# Nanobody design against a bacterial anti-sigma factor antagonist

Target, a bacterial anti-sigma factor antagonist: MPMKINRRQQNGVTILDLSGTITVGEGDIELREAVNDEMENGTRNLLLNCASVTTIDSAGVGGLVSSYTTAQKRGGNLKLLNLSQRANNLLVITKLMSVFEIHDDEKEAVASF

Starting nanobody (numbered sequentially, not by an antibody scheme): QVQLVETGGGLVQPGGSLRLSCTASGFTGPIDLMTWYRQAPGKQRELVAVILTVNGRTNYTDSVRGRFTISRDNTKNMVYLQMNSLKPEDTAVYYCNVNFDDSWGQGTQVTVSS

The two are predicted to dock like this:
Amino acid sequence: MPMKINRRQQNGVTILDLSGTITVGEGDIELREAVNDEMENGTRNLLLNCASVTTIDSAGVGGLVSSYTTAQKRGGNLKLLNLSQRANNLLVITKLMSVFEIHDDEKEAVASF
Amino acid sequence: QVQLVETGGGLVQPGGSLRLSCTASGFTGPIDLMTWYRQAPGKQRELVAVILTVNGRTNYTDSVRGRFTISRDNTKNMVYLQMNSLKPEDTAVYYCNVNFDDSWGQGTQVTVSS
């Protein structure tokens, strides 16, 4: 299932609504490109909404870390919203849970920037 | 093509120390994280340690916390694992990885035996 990314703005925060698959060669590339494009265009407060992400693997977690790294290097902030149980478990197993700020409510997430 | 070369393994007595090294080459993009895994005979490969390149944050699996230290050399695309107070349970082939990529090296054998 190909990755789709819908871009929107809320109170100075850019939200990327991710849907579909974040796996090796599928979705991970699109995610990295979308985040890089946002940072190049001046975005500094980025929220990744994962509510519709159906499949993720370790390459997908790598994509989330790469996106975080890109934001950090540009002086920005990247946060996660609506992480699936599968993605949460992968972050636990890879010892990366503490790296990300993760929210379950969009209003709280947007207000946290 | 990505290549990972692990070195520094060997035979050591319990309580001893080893320092593992890994050289990563062939990446066309930035290295965002580096990891060490290990695999004992008959077991699944398990994560040992992780380091993020952007801010140097690290984490470890519980069984090695306080004994192992992951570090990196920004100038050489190298990652290290300092292994102190080694136990027989640490016996395994150790592998490094970058960006959770599908590429793996041959690994380096660590054997802790009296």

The structures and effects described here come from computational prediction and assessment of the interface, not from measurement.

## CDR1 and CDR2 near target V65 and K95

L33R, in the binder's CDR1, scores far below the starting design, which is the initial working design. L33 packs against target V65, whereas with arginine the complex cannot be modelled reliably. A long, charged side chain is probably a poor partner for this nonpolar spot.

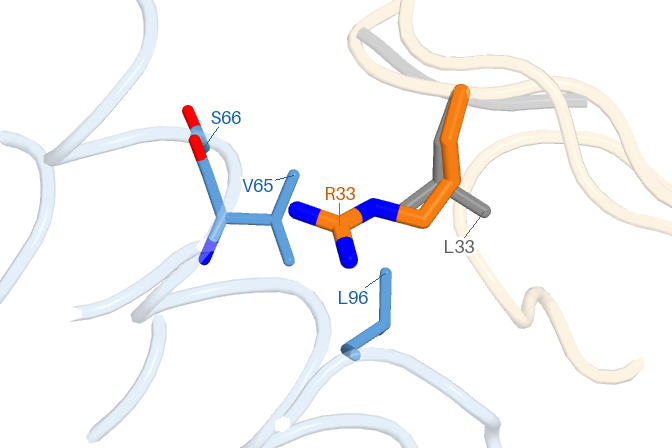
L33R laid onto the starting pose near target V65, S66 and L96, with the old side chain gray, the new one orange and target residues blue. Each close-up shows one of several predicted models, with close polar atoms joined by dashes; only those that persist from model to model count as bonds in the text.

N59Y, in CDR2, is predicted to be very harmful. Binder N59 lies against target K95 and hydrogen-bonds to its backbone, and the tyrosine mutant has no dependable binding geometry. A large ring is unlikely to reproduce a bond made by a short amide.

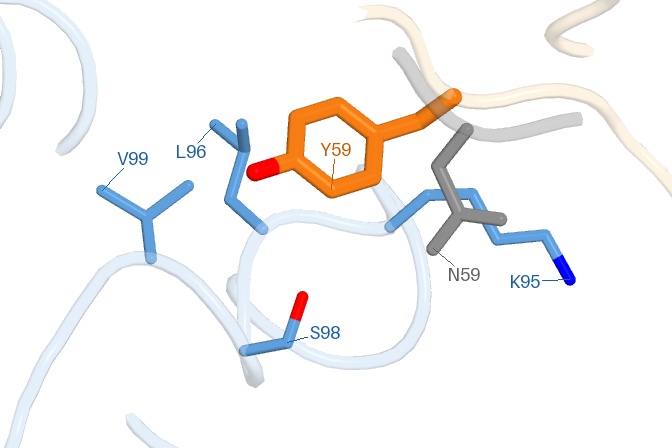
N59Y with target K95, L96, S98 and V99.

The CDR2 change R57K scores about level with the working design and is not kept. Arginine donates a hydrogen bond to the backbone of target S98, while lysine only grazes S98 and V99. Binder D32 also loses its packing against target T69. These losses cost little, which suggests that the S98 bond is dispensable, at least while a long, positive side chain remains.

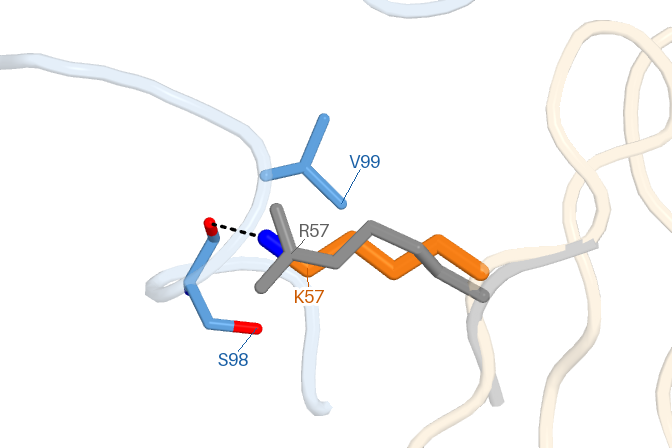
R57K beside target S98 and V99.

With N59R, predicted affinity decreases sharply. The asparagine's bond to the target K95 backbone gives way to an uncertain pose. Arginine can donate hydrogen bonds, but it is much longer and would bring positive charge close to a lysine. Together with N59Y, this suggests that the position needs a compact side chain.

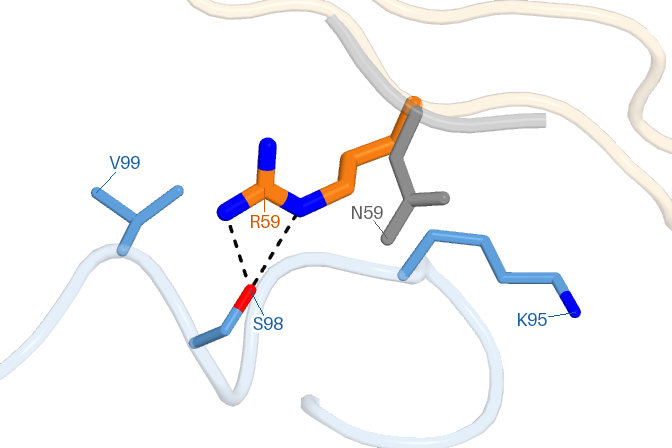
N59R near target K95, S98 and V99.

## CDR3 near target S58 and G62

F100S, in CDR3, is expected to be a much weaker binder. The phenylalanine rests on target S58, V61, T94 and L96, bridging two helical segments, and the serine mutant finds no convincing placement. Serine is probably too small and polar to cover this largely hydrophobic patch.

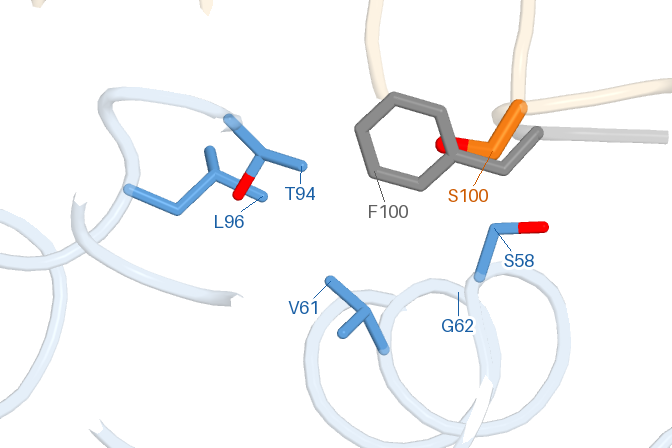
F100S with target S58, V61, G62, T94 and L96.

F100I also scores far below the working design. Isoleucine keeps the position nonpolar, yet the model does not settle with any certainty on the patch around target V61 and L96. Hydrophobicity alone seems insufficient, perhaps because a shorter, branched side chain lacks the ring's reach and flat face.

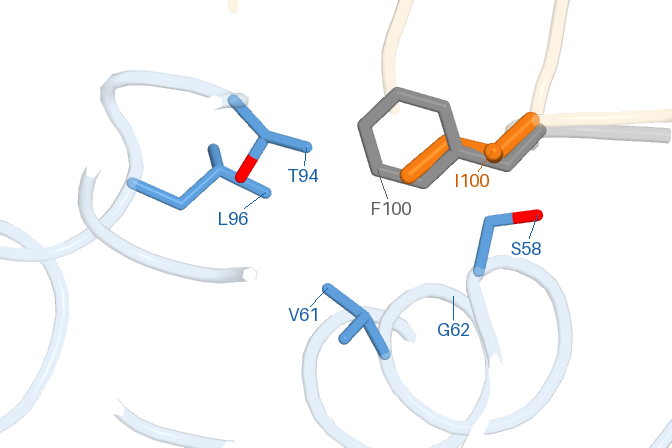
F100I among target S58, V61, G62, T94 and L96.

Next door in CDR3, N99Y is computed to be strongly unfavorable. Binder N99 makes only glancing contact with target G62, and the mutant's orientation is unresolved. A glycine lets a partner come close to the helix backbone, so there may be little room for a ring, although the contacts do not establish this.

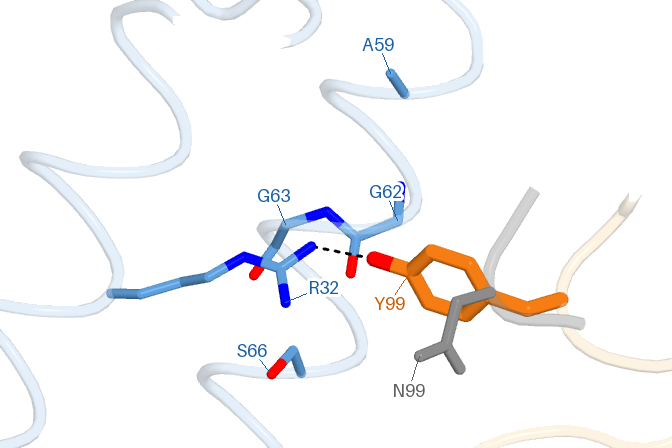
N99Y with target R32, A59, G62, G63 and S66.

## The target helix from G62 to K73 and its surroundings

Predicted affinity decreases greatly with D32L, in CDR1. Binder D32 hydrogen-bonds to target S66 and lies against S66 and T69, while the leucine mutant yields no trustworthy complex. Leucine is similar in shape but has no charge and no side-chain acceptor, so it probably suits these two hydroxyl-bearing residues less well.

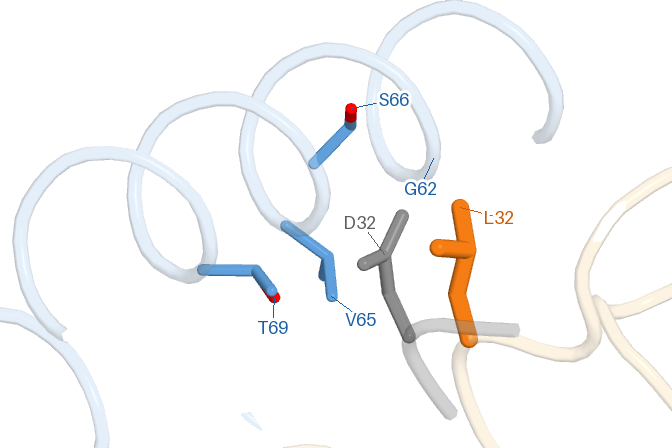
D32L beside target G62, V65, S66 and T69.

V54T, in CDR2, is predicted to be highly harmful. The valine packs against target T69 and K73, and with threonine the binding mode becomes uncertain. The change merely swaps a methyl for a hydroxyl. Lost nonpolar contact with the threonine's methyl and the lysine's carbon chain may contribute, but the contacts hardly explain so large an effect.

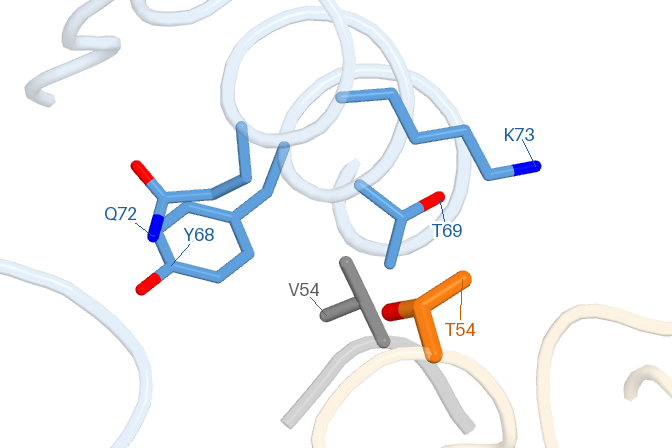
V54T with target Y68, T69, Q72 and K73.

Back in CDR3, F100Y scores well below the working design, another large loss. Tyrosine retains the ring that packs on target S58, V61, T94 and L96, but gives no reliable pose. Its hydroxyl may lack space or a bonding partner. With serine and isoleucine faring poorly too, the patch appears to select for both the shape and the nonpolar character of phenylalanine.

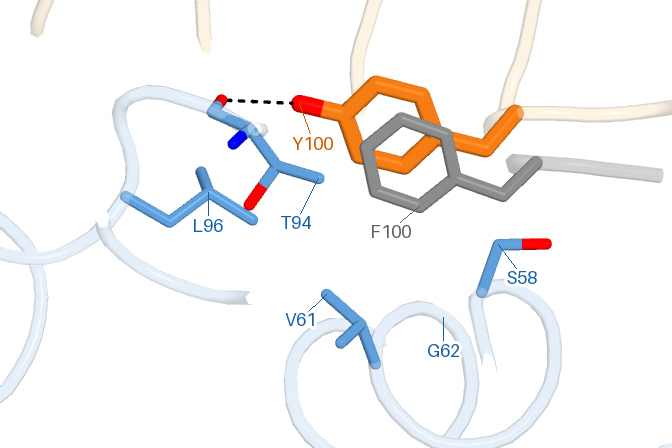
F100Y against target S58, V61, G62, T94 and L96.

The CDR1 mutant D32S is expected to be a far weaker binder. Serine could in principle hydrogen-bond to target S66 as aspartate does, but no credible arrangement emerges. Since neither leucine nor serine substitutes, the carboxylate's combination of reach and charge may be what counts.

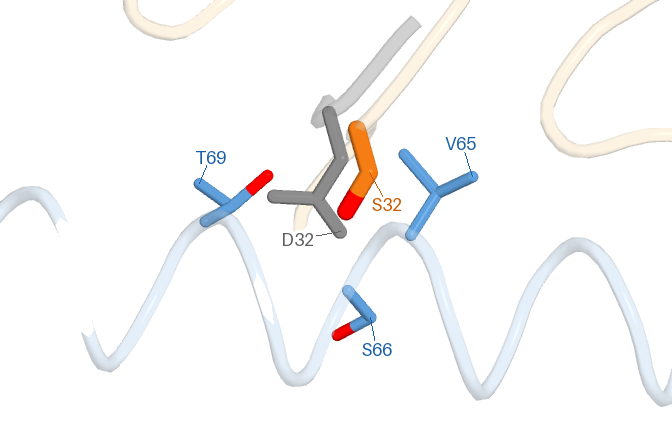
D32S near target V65, S66 and T69.

L33Y is computed to be very unfavorable. Where binder L33 sits against target V65, the tyrosine mutant cannot be placed with confidence. Tyrosine and arginine are both larger than leucine and both carry polar groups, so either crowding or polarity could be responsible.

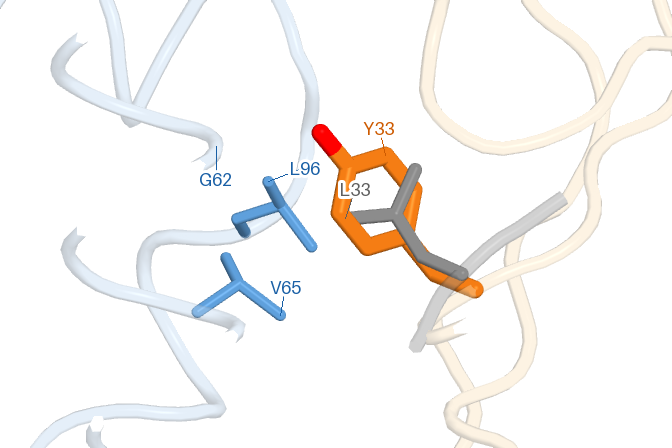
L33Y with target G62, V65 and L96.

L33F scores clearly below the working design, though by less than L33Y. It too replaces the leucine's contact with target V65 with an ill-defined pose. Phenylalanine is entirely nonpolar, so bulk looks like the shared problem at this position, with polar groups possibly adding to it.

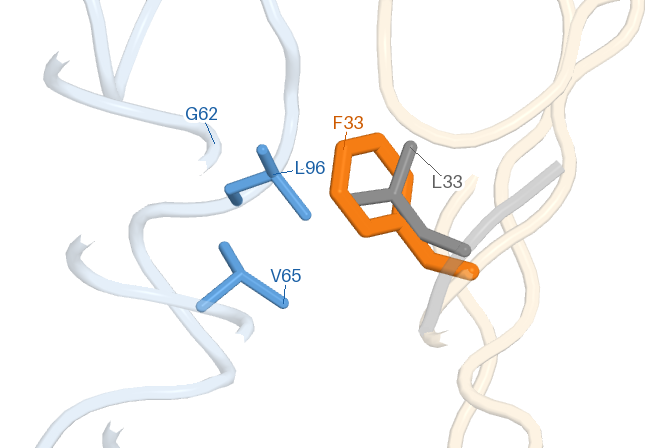
L33F beside target G62, V65 and L96.

Predicted affinity decreases steeply for N99V, in CDR3. The asparagine only brushes target G62, yet the valine mutant has no well-supported pose. Valine is small, so crowding by a ring cannot be the whole story at this position. N99 may help shape the loop that presents F100, an idea the interface contacts cannot confirm.

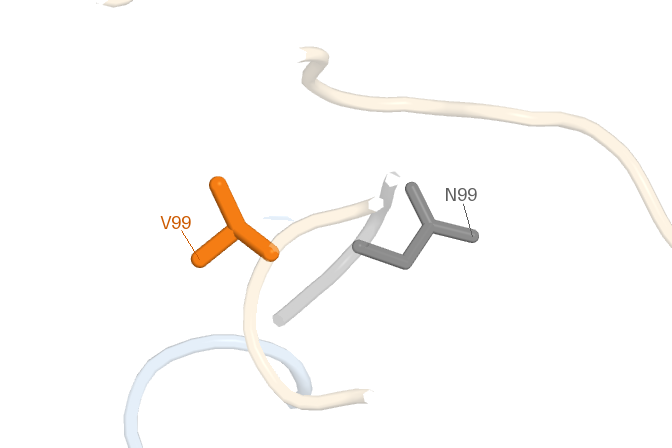
N99V laid onto the starting pose, with no target residue close enough to be drawn.

L33A is predicted to be helpful and becomes the working design. Alanine makes only faint contact with target V65, but binder F100 now packs on that residue and gains a hydrogen bond from its own backbone to target S58. Shrinking the CDR1 side chain apparently lets CDR3 seat itself better. This fits the losses with the three larger residues, and shows how giving up one contact can make room for others.

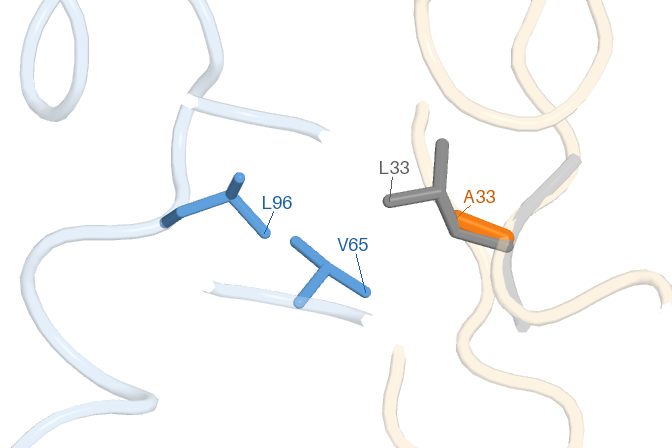
L33A with target V65 and L96.

## The target's K95 loop and R32

Added to L33A, the CDR2 change V50W is computed to be favorable and is carried into the working design. In the L33A background, binder V50 scarcely reaches target T94, K95 and L96. Tryptophan packs against K95, L96 and V99 and hydrogen-bonds to the backbone at T94 and K95. The indole seems well suited to this underfilled space, offering a broad nonpolar face and an NH donor for exposed carbonyls.

Other contacts shift as well. Binder R57 gains a hydrogen bond to target Y68, and framework D62 forms a salt bridge with target K95. Framework R65 also comes near that lysine, a pairing of like charges that the overall gain evidently tolerates.

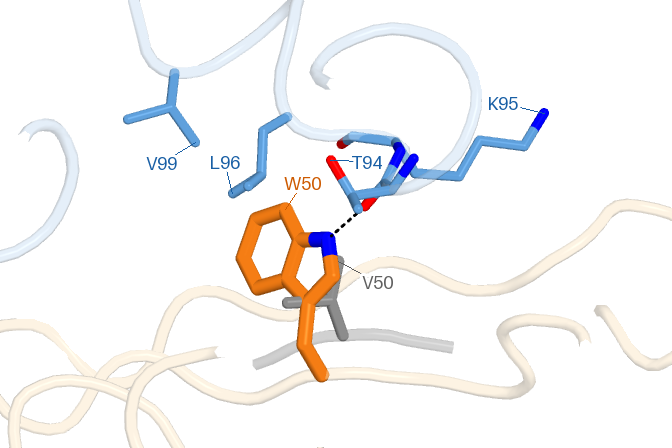
V50W with target T94, K95, L96 and V99.

G29V, in CDR1, is predicted to be harmless but no real improvement, so it is left out. The glycine has no consistent target contact. Valine just touches target R32, and binder D32 gains a salt bridge with that arginine. The new ion pair brings no net benefit, perhaps because water competes for charges at the rim of the interface.

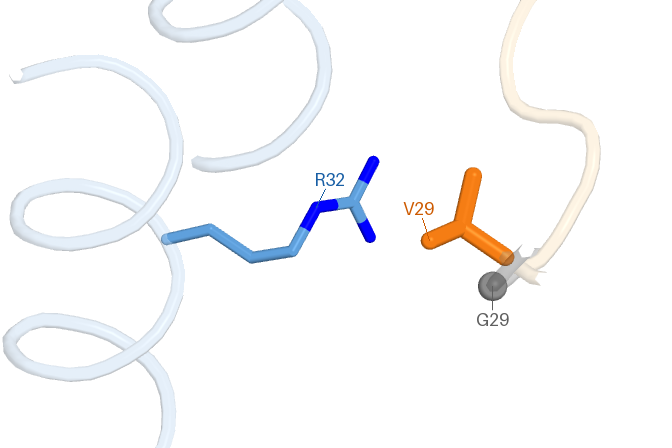
G29V near target R32.

## What the target wants from a binder

The best design overall combines L33A and V50W: QVQLVETGGGLVQPGGSLRLSCTASGFTGPIDAMTWYRQAPGKQRELVAWILTVNGRTNYTDSVRGRFTISRDNTKNMVYLQMNSLKPEDTAVYYCNVNFDDSWGQGTQVTVSS

It scores far above the starting design, and its interface is modelled with moderate confidence.

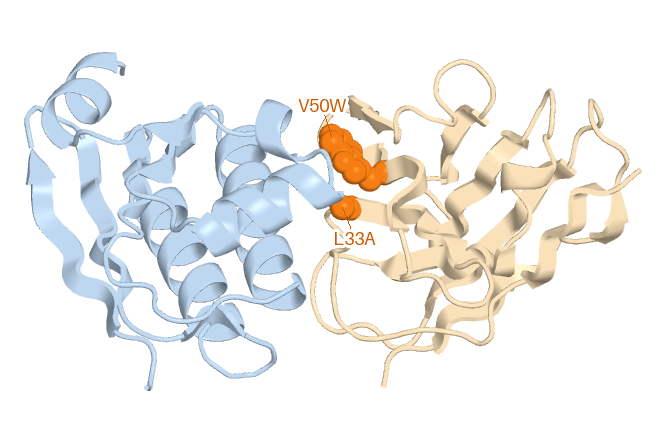
The whole final complex, with the target pale blue, the binder pale orange and the side chains that differ from the start as orange spheres.

The predictions favor two aromatic anchors on the target's hydrophobic surface. Binder F100 covers target V65, T94 and L96 while its backbone bonds to S58, and neither a smaller residue nor tyrosine stands in for it. Binder W50 fills the space by target K95, L96 and V99 and bonds to the backbone there. Position 33 does best when small, apparently leaving target V65 open to F100.

Around these anchors, the models favor the compact amide of binder N59 at the target K95 backbone, aspartate at 32 against target S66 and T69, and nonpolar V54 against target T69, Q72 and K73. D32's hydrogen bond to S66 is absent from the final model, so that bond alone may not explain its value. Asparagine is also preferred at 99 despite its scant contact, while position 57 accepts lysine or arginine in the starting background. Binder L47 and D62 at target K95, and L52 and N55 at target Y68, also contribute contacts but are untested.

The changes the predictions disfavor are added bulk at 33 or 59, a hydroxyl at 54 or 100, and the tested replacements of D32 and N99. Most poorly scoring mutants lack a reliable structure, so these preferences are better supported than the reasons offered for them.